Nanobody designs against a MaoC-like domain protein

The target was a MaoC-like domain-containing protein from Actinomycetota.

Target sequence: MRIEVTEEFIRSGSSAFGVDVAVHHDRNAAQAAGLRHIIMSTPHLSALMEAVVVSTFGGRVRDLRISMIRPVFAGTTVEIDVAQTHAGWAVTMTDVEQPDRALCAAACS

Starting nanobody, numbered sequentially along the chain: DVQLQESGGGLVQAGGSLRLSCAASGSVSSFPVMGWWRQAPGKEREFVARIGASGSTYLADSVKGRFTISIDSAENTLALQMNRLKPEDTAVYYCFALNLNQYWGQGTQVTVSS

Here is the predicted structure of the unmutated complex.
């Protein structure tokens, strides 16, 4: 699944999950922190990956474990890939401009 | 532990073809992403191609139209078909796989003579 991670997408997710940390809302705060733009928050990323698993295979997702590898910036187009494993599902998010490197990854049952 | 093993490298004349294979210790279909990168001596590694478990593919611009990436479910391998090879394709080719972790193979040498 391919998603354009817009500034509004990030802000909406940050607000929905009650994330108050300014690098997830405010471009000027992110730049002051040395980031080129605002970034997605962990609970938003977890929910997105879970939703992709559910939409791909159906059913419920349990025990999702996420690994944050690189920030997901506003303006990034990401590809989310899901594979079925014997223990459940594996999920990888990559930047389409750097498709050999994960931004984040998850496993769930 | 995941182990990746490349094969199919060798010496070939420009314009020729090679097929690389990557075997995994587990099922290749259990990885959300598998692919290939390459590194020539003294250069940064270069993305070549990747395939997602859903069948989506990306290829670097330098290899589009010449290389094809695929999963061979019967052989449990990732494949890279390389056609119309150029001297610039000379490199060590590495298989990679992504899940919670990132895995690389040990590499296979491809040498394209003019």
């Amino acid at each position: 699944m391919r998603i354009e991670v817009t500034e509004e997408f990030i802000r909406s997710g940050s607000s929905a999950f009650g994330v108050d940390v300014a690098v997830h809302h405010d471009r000027n705060a992110a730049q002051a922190a040395g980031l080129r733009h605002i970034i997605m928050s962990t609970p938003h990323l977890s929910a997105l990956m879970e939703a992709v698993v559910v939409s791909t295979f159906g059913g419920r997702v349990r025990d999702l474990r996420i690994s944050m590898i690189r920030p997901v910036f506003a303006g990034t187009t990401v590809e989310i890939d899901v594979a079925q494993t014997h223990a459940g599902w594996a999920v990888t998010m990559t930047d389409v401009e750097q498709p050999d490197r994960a931004l984040c990854a998850a496993a769930c049952s | 532990d995941v182990q990746l093993q490349e094969s199919g490298g060798g010496l070939v004349q420009a314009g020729g073809s090679l097929r690389l294979s990557c075997a995994a210790s587990g099922s290749v279909s259990s990885f959300p992403v598998m692919g290939w990168w390459r590194q020539a001596p003294g250069k940064e590694r270069e993305f070549v191609a990747r395939i997602g478990a859903s069948g989506s593919t990306y290829l670097a611009d330098s290899v589009k139209g010449r290389f094809t990436i695929s999963i061979d479910s019967a052989e449990n391998t990732l494949a890279l078909q390389m056609n119309r090879l150029k001297p610039e394709d000379t490199a060590v080719y590495y298989c990679f796989a992504l899940n919670l972790n990132q895995y690389w193979g040990q590499g296979t040498q491809v040498t394209v003579s003019s």

All structures and binding effects here came from computation, not measurement.

Design 1. With P32→L/F96→I in place, predicted binding fell sharply from the start, and no reliable pose emerged. Binder P32, in CDR1, had rested on target D81, A83, A90, V91 and T92, and F96, in CDR3, on target D100. Leucine is bulkier than proline and frees the backbone, while isoleucine lacks a flat ring. Either could have spoiled the fit.

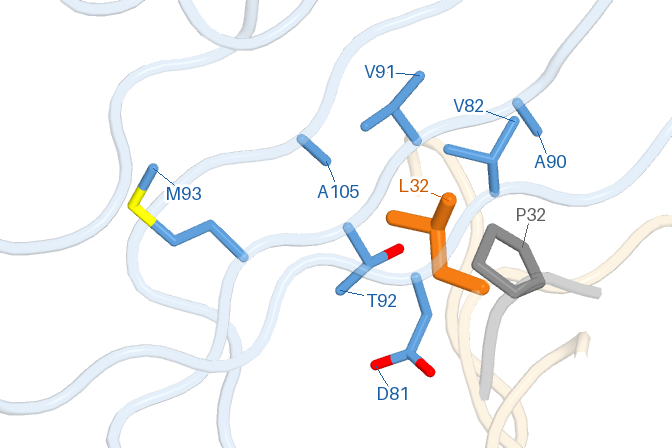
P32→L overlaid on the earlier pose near target D81, A90, V91 and T92, with the old side chain gray, the new one orange and target residues blue. These views use one predicted model apiece and draw its polar contacts as dashes; only those that persist from model to model count as bonds in the text.

Design 2. The next entry, P32→F/S56→G, was judged strongly destabilizing for predicted binding. The model could not place this variant with confidence. Phenylalanine may have been too large for proline's site on the target strands. Binder S56, in CDR2, had only grazed target E79 and D81, but glycine could have loosened its loop.

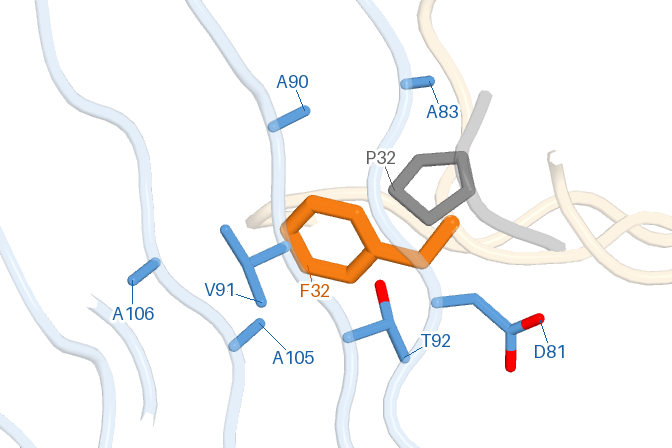
P32→F overlaid on the earlier pose, with target D81, A83, A90, V91 and T92.

Design 3. V33→I/A53→S made predicted binding much weaker, leaving the pose uncertain. Binder V33, in CDR1, had lain against target D81 and T92, and A53, in CDR2, against target A83. Each edit added only a little bulk, and serine also brought polarity to a nonpolar contact. This design alone could not separate their effects.

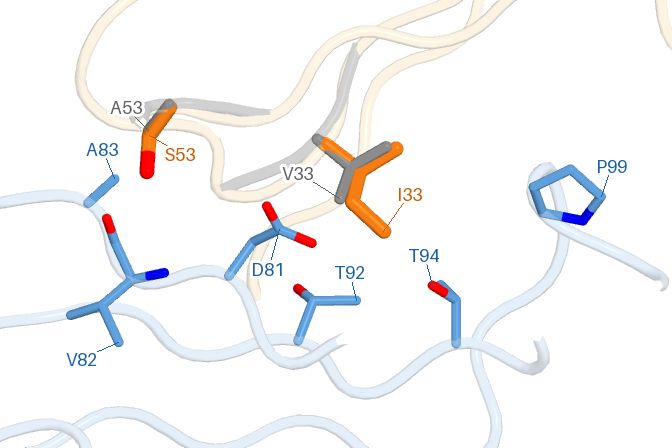
V33→I/A53→S overlaid on the earlier pose, with target D81, A83 and T92.

Design 4. With S29→L/S56→F in place, modelled binding dropped steeply and no dependable pose was found. Binder S29, in CDR1, had brushed target A83 and Q84, and S56 had been near the acidic target pair E79 and D81. Large hydrophobic groups may have suited these partly polar margins poorly, though such light contacts explained little.

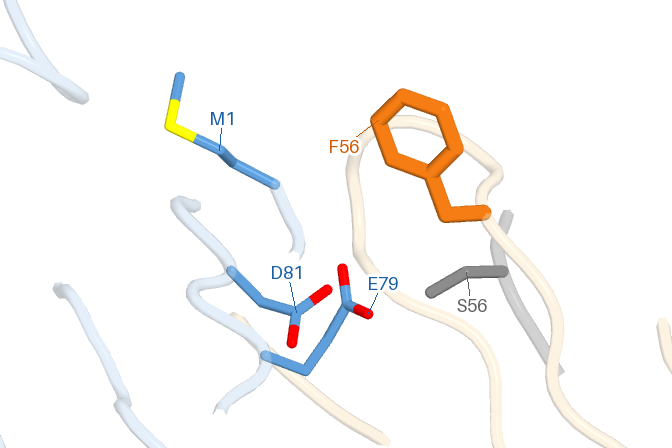
S56→F beside target M1, E79 and D81.

Design 5. For the single edit N99→T, the computed verdict was strongly destabilizing, with no settled pose. Binder N99, in CDR3, had made only glancing contact with target A90, T92 and A105, which did not account for the loss. Asparagine may have supported a loop shape that threonine could not.

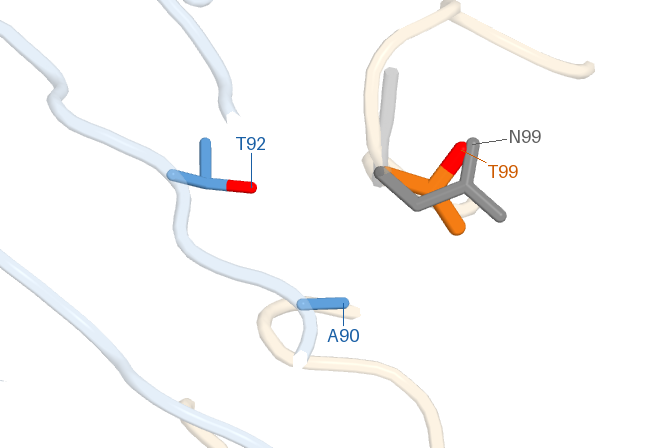
N99→T overlaid on the earlier pose, with target A90 and T92.

Design 6. Y58→N made predicted binding far weaker, and the complex could not be modelled reliably. Binder Y58, in CDR2, had hydrogen-bonded to target R2 and E79 and leaned on target E79, V96 and P99. Asparagine can also form hydrogen bonds, but it probably lacked the reach and ring surface to replace tyrosine.

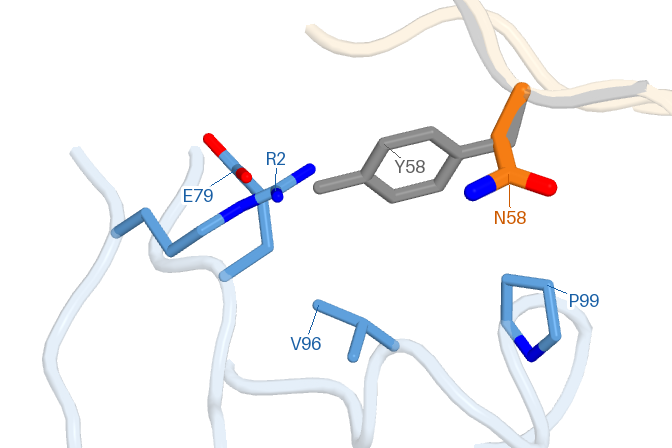
Y58→N overlaid on the earlier pose, with target R2, E79, V96 and P99.

Design 7. With S29→K/L98→F in place, expected binding fell a long way and the pose became uncertain. Binder S29 had been peripheral, and L98, in CDR3, had only skimmed target T92, D100 and A102. A rigid ring may have fitted leucine's space badly, but the added charge at binder position 29 could not be ruled out.

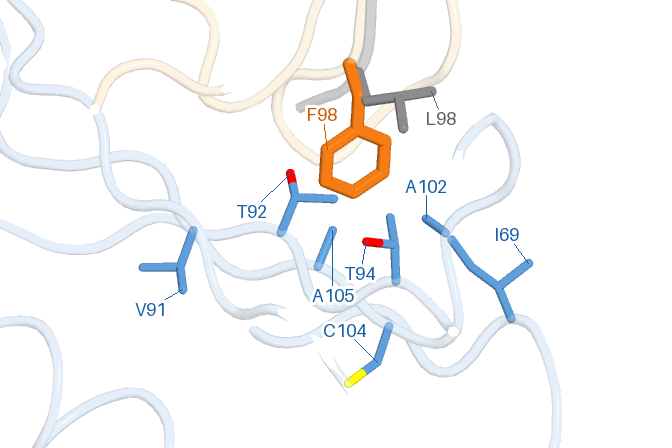
L98→F overlaid on the earlier pose, with target T92, T94, A102 and A105.

Design 8. A53→S, now alone, was computed to be strongly destabilizing, again without a trustworthy pose. It was therefore enough to produce a loss like that of design 3, leaving V33→I unresolved. The binder's methyl group had met target A83, and a hydroxyl there probably gave up water without finding a partner.

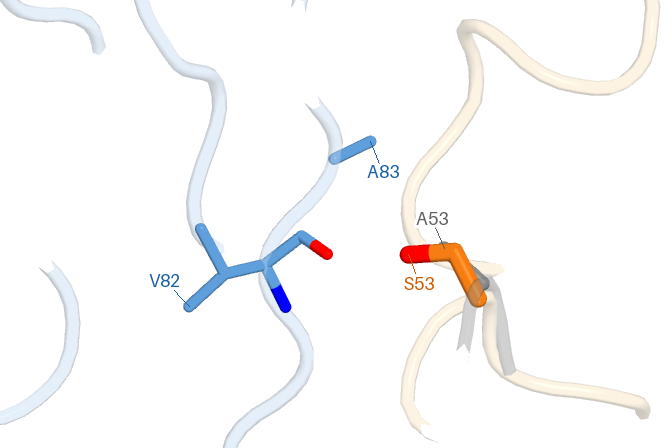
A53→S overlaid on the earlier pose, with target V82 and A83.

Design 9. A53→P made modelled binding much weaker and gave no credible pose. Proline kept the site nonpolar, but it adds bulk, restricts the backbone and removes an amide hydrogen. Together with the serine result, this suggested that the contact with target A83 called for alanine's small size and simple shape.

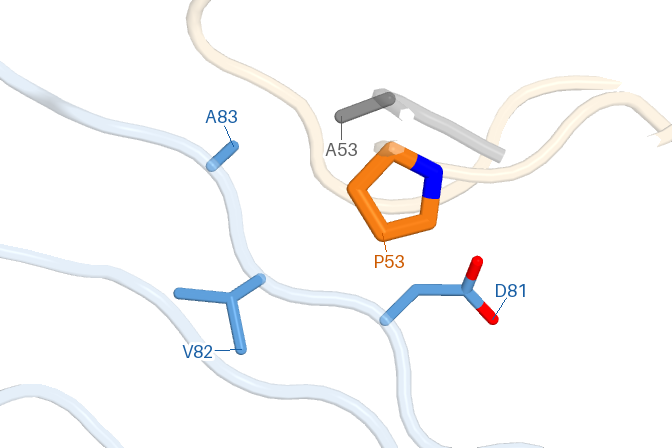
A53→P overlaid on the earlier pose, with target D81, V82 and A83.

Design 10. With P32→V/L100→I in place, predicted binding fell heavily, and the binder could not be positioned reliably. Binder L100, in CDR3, had covered target A105, A106 and A107, while P32 had covered the patch around target V91. Both replacements stayed hydrophobic but branched next to the backbone, so shape may have mattered at either site.

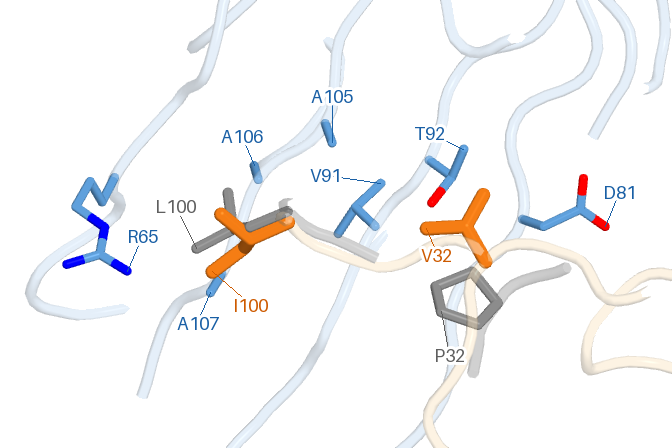
P32→V/L100→I overlaid on the earlier pose, with target V91, T92, A105, A106 and A107.

Design 11. The variant S29→L/L100→R drew a strongly destabilizing prediction, with no clear pose. Arginine put a long, charged side chain where binder L100 had met the target's alanine run, near target R65. That was a plausible mismatch, but S29→L had also been part of the loss in design 4.

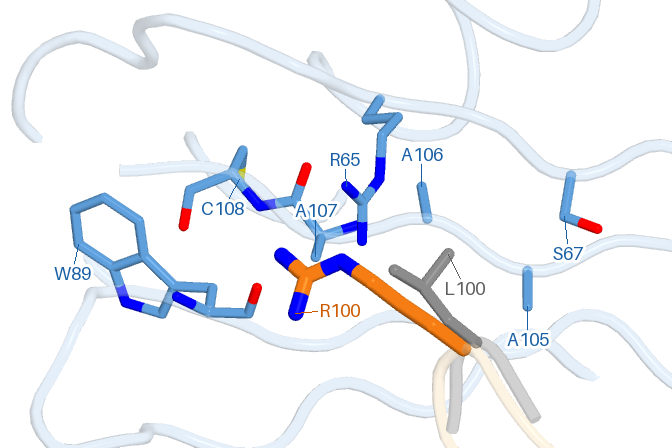
L100→R overlaid on the earlier pose, with target R65, S67, A105, A106 and A107.

Design 12. F31→V/R50→V made expected binding far weaker, and no firm pose resulted. Binder R50, in CDR2, had formed a salt bridge with target D81, hydrogen-bonded to target T94 and the P99 backbone, and lain against P99. Valine could supply none of those polar bonds, making it the likelier cause. Binder F31 had only grazed target A83, though it might have supported CDR1.

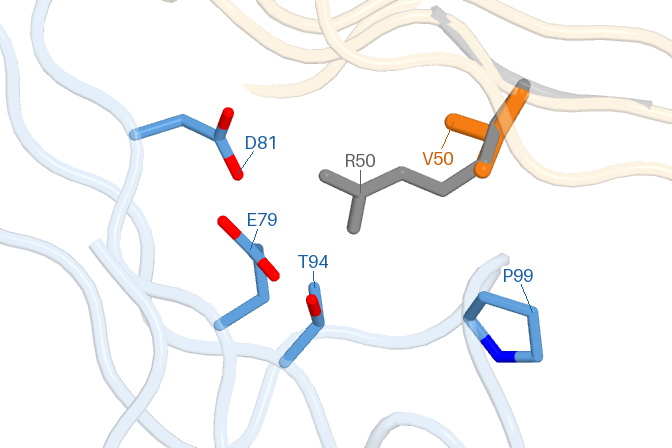
R50→V overlaid on the earlier pose, with target E79, D81, T94 and P99.

Design 13. With N99→S/L100→Y in place, computed binding dropped sharply and the pose was unresolved. Tyrosine may have been too large for leucine's site on target A105 to A107, while serine removed the asparagine implicated in design 5. Neither edit was isolated, and the starting nanobody remained the best design so far.

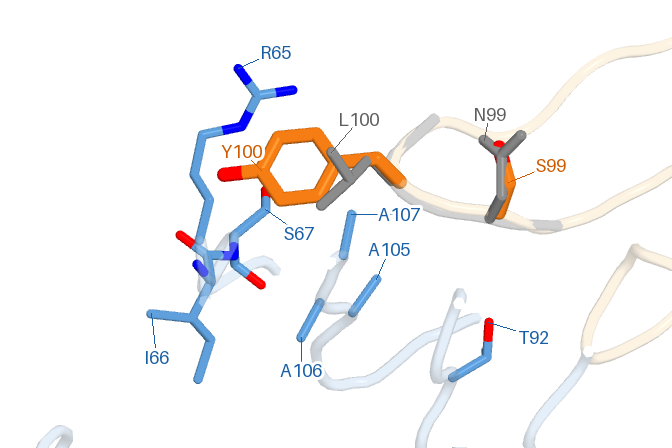
N99→S/L100→Y overlaid on the earlier pose, with target S67, T92, A105, A106 and A107.

Design 14. The single edit Q102→E was predicted to be stabilizing for binding. Binder Q102, in CDR3, had only brushed target D100. Glutamate formed a salt bridge with target R70 and a hydrogen bond to the target A102 backbone. A negative charge on a side chain of similar size apparently suited these loops. The edit was carried forward in the best design so far.

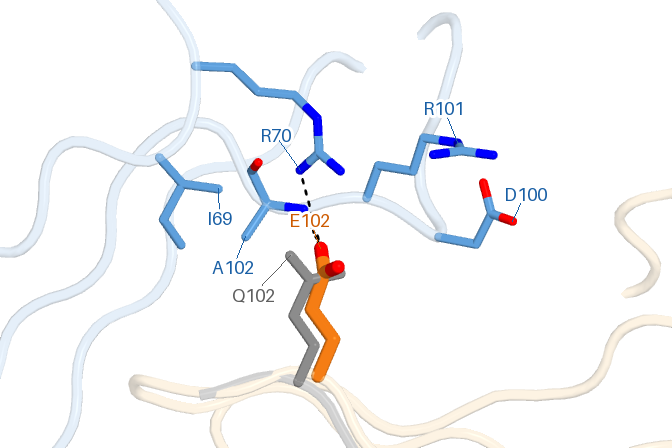
Q102→E beside target R70, D100, R101 and A102.

Design 15. G52→N/S56→N, added to design 14, made predicted binding stronger. In CDR2, binder G52 had scarcely reached target D81, whereas N52 lay against it and hydrogen-bonded to it. Binder S56, which in design 14 had touched target E79 and hydrogen-bonded to D81, gave way to an asparagine with no lasting target contact. Elsewhere, binder P32 gained contact with target V82, and the binder L100 backbone hydrogen-bonded to target S67. The bond to D81 thus changed hands, perhaps seating the binder better, but neither edit could be credited alone. Both were carried forward.

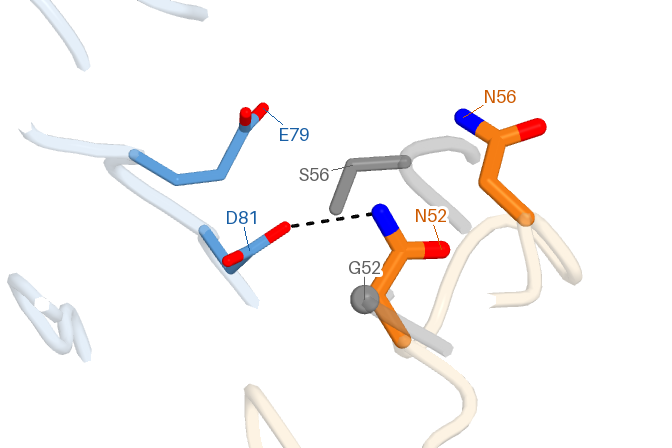
G52→N/S56→N beside target E79 and D81.

Design 16. With S29→D/L100→K in place, modelled binding fell far below design 15, with no reliable pose. Binder L100 had combined its backbone bond to target S67 with nonpolar contact along target A105 to A107. Lysine probably suited those alanines poorly, although the new charge on the binder near target A83 and Q84 may also have mattered.

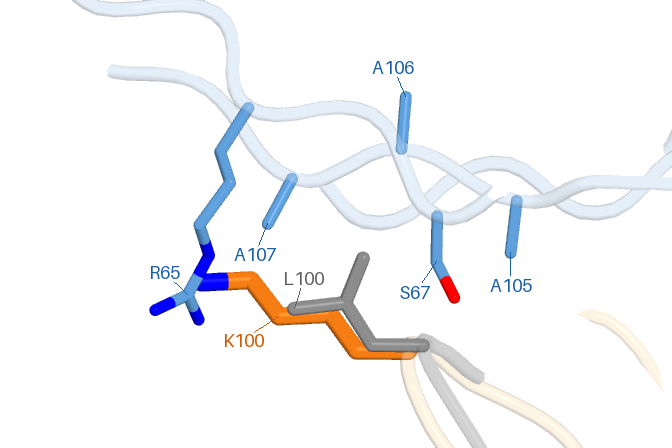
L100→K overlaid on the earlier pose, with target R65, S67, A105, A106 and A107.

Design 17. For P32→L/E102→K, the computed verdict against design 15 was strongly destabilizing, and the pose was uncertain. Lysine reversed the binder charge that had paired with target R70, probably turning attraction into repulsion. Leucine again displaced the proline, whose footprint now included target V82. Either edit might have sufficed.

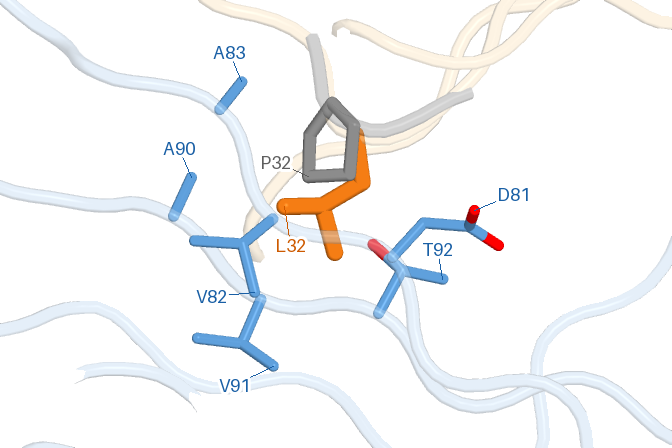
P32→L overlaid on the earlier pose, with target D81, V82, A83, A90, V91 and T92.

Design 18. L98→A made predicted binding much weaker than in design 15, leaving no dependable pose. Binder L98 had by then settled against target T92. Shortening it likely left a gap at the interface or removed support for CDR3.

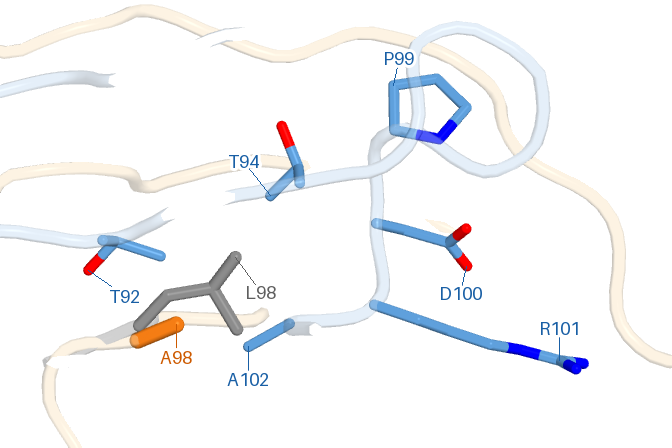
L98→A overlaid on the earlier pose, with target T92, T94, D100 and A102.

The best design overall was design 15, carrying G52→N/S56→N/Q102→E. Its predicted binding was far stronger than that of the start, and its interface was modelled with confidence.

Final sequence: DVQLQESGGGLVQAGGSLRLSCAASGSVSSFPVMGWWRQAPGKEREFVARINASGNTYLADSVKGRFTISIDSAENTLALQMNRLKPEDTAVYYCFALNLNEYWGQGTQVTVSS

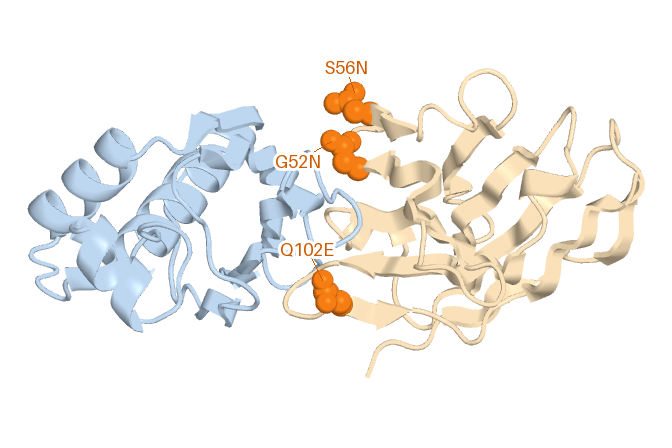
The whole final complex, with the target pale blue, the binder pale orange and side chains that differ from the start as orange spheres.

The predictions favored compact nonpolar side chains on the target's strands: binder P32 over the patch around V91, A53 against A83, L98 against T92, and L100 along A105 to A107. Binder V33 touched target D81, while F47 and F96 lay against the target's P99–D100 loop.

They also favored matched partners for the target's charges. Target D81 took a salt bridge from binder R50 and a hydrogen bond from N52, and target R70 paired with an acid at binder position 102. In the final model, binder framework R45 formed a salt bridge with target D100, despite lying near the like-charged target R101.

The predictions argued against serine or proline at binder position 53, shrinking L98 or Y58, and threonine at 99. Y58 was not among the final model's main contacts, so its importance there was uncertain. Replacing binder S29, P32, R50 or L100, or making position 102 positive, also looked best avoided, though those edits were only tried in pairs.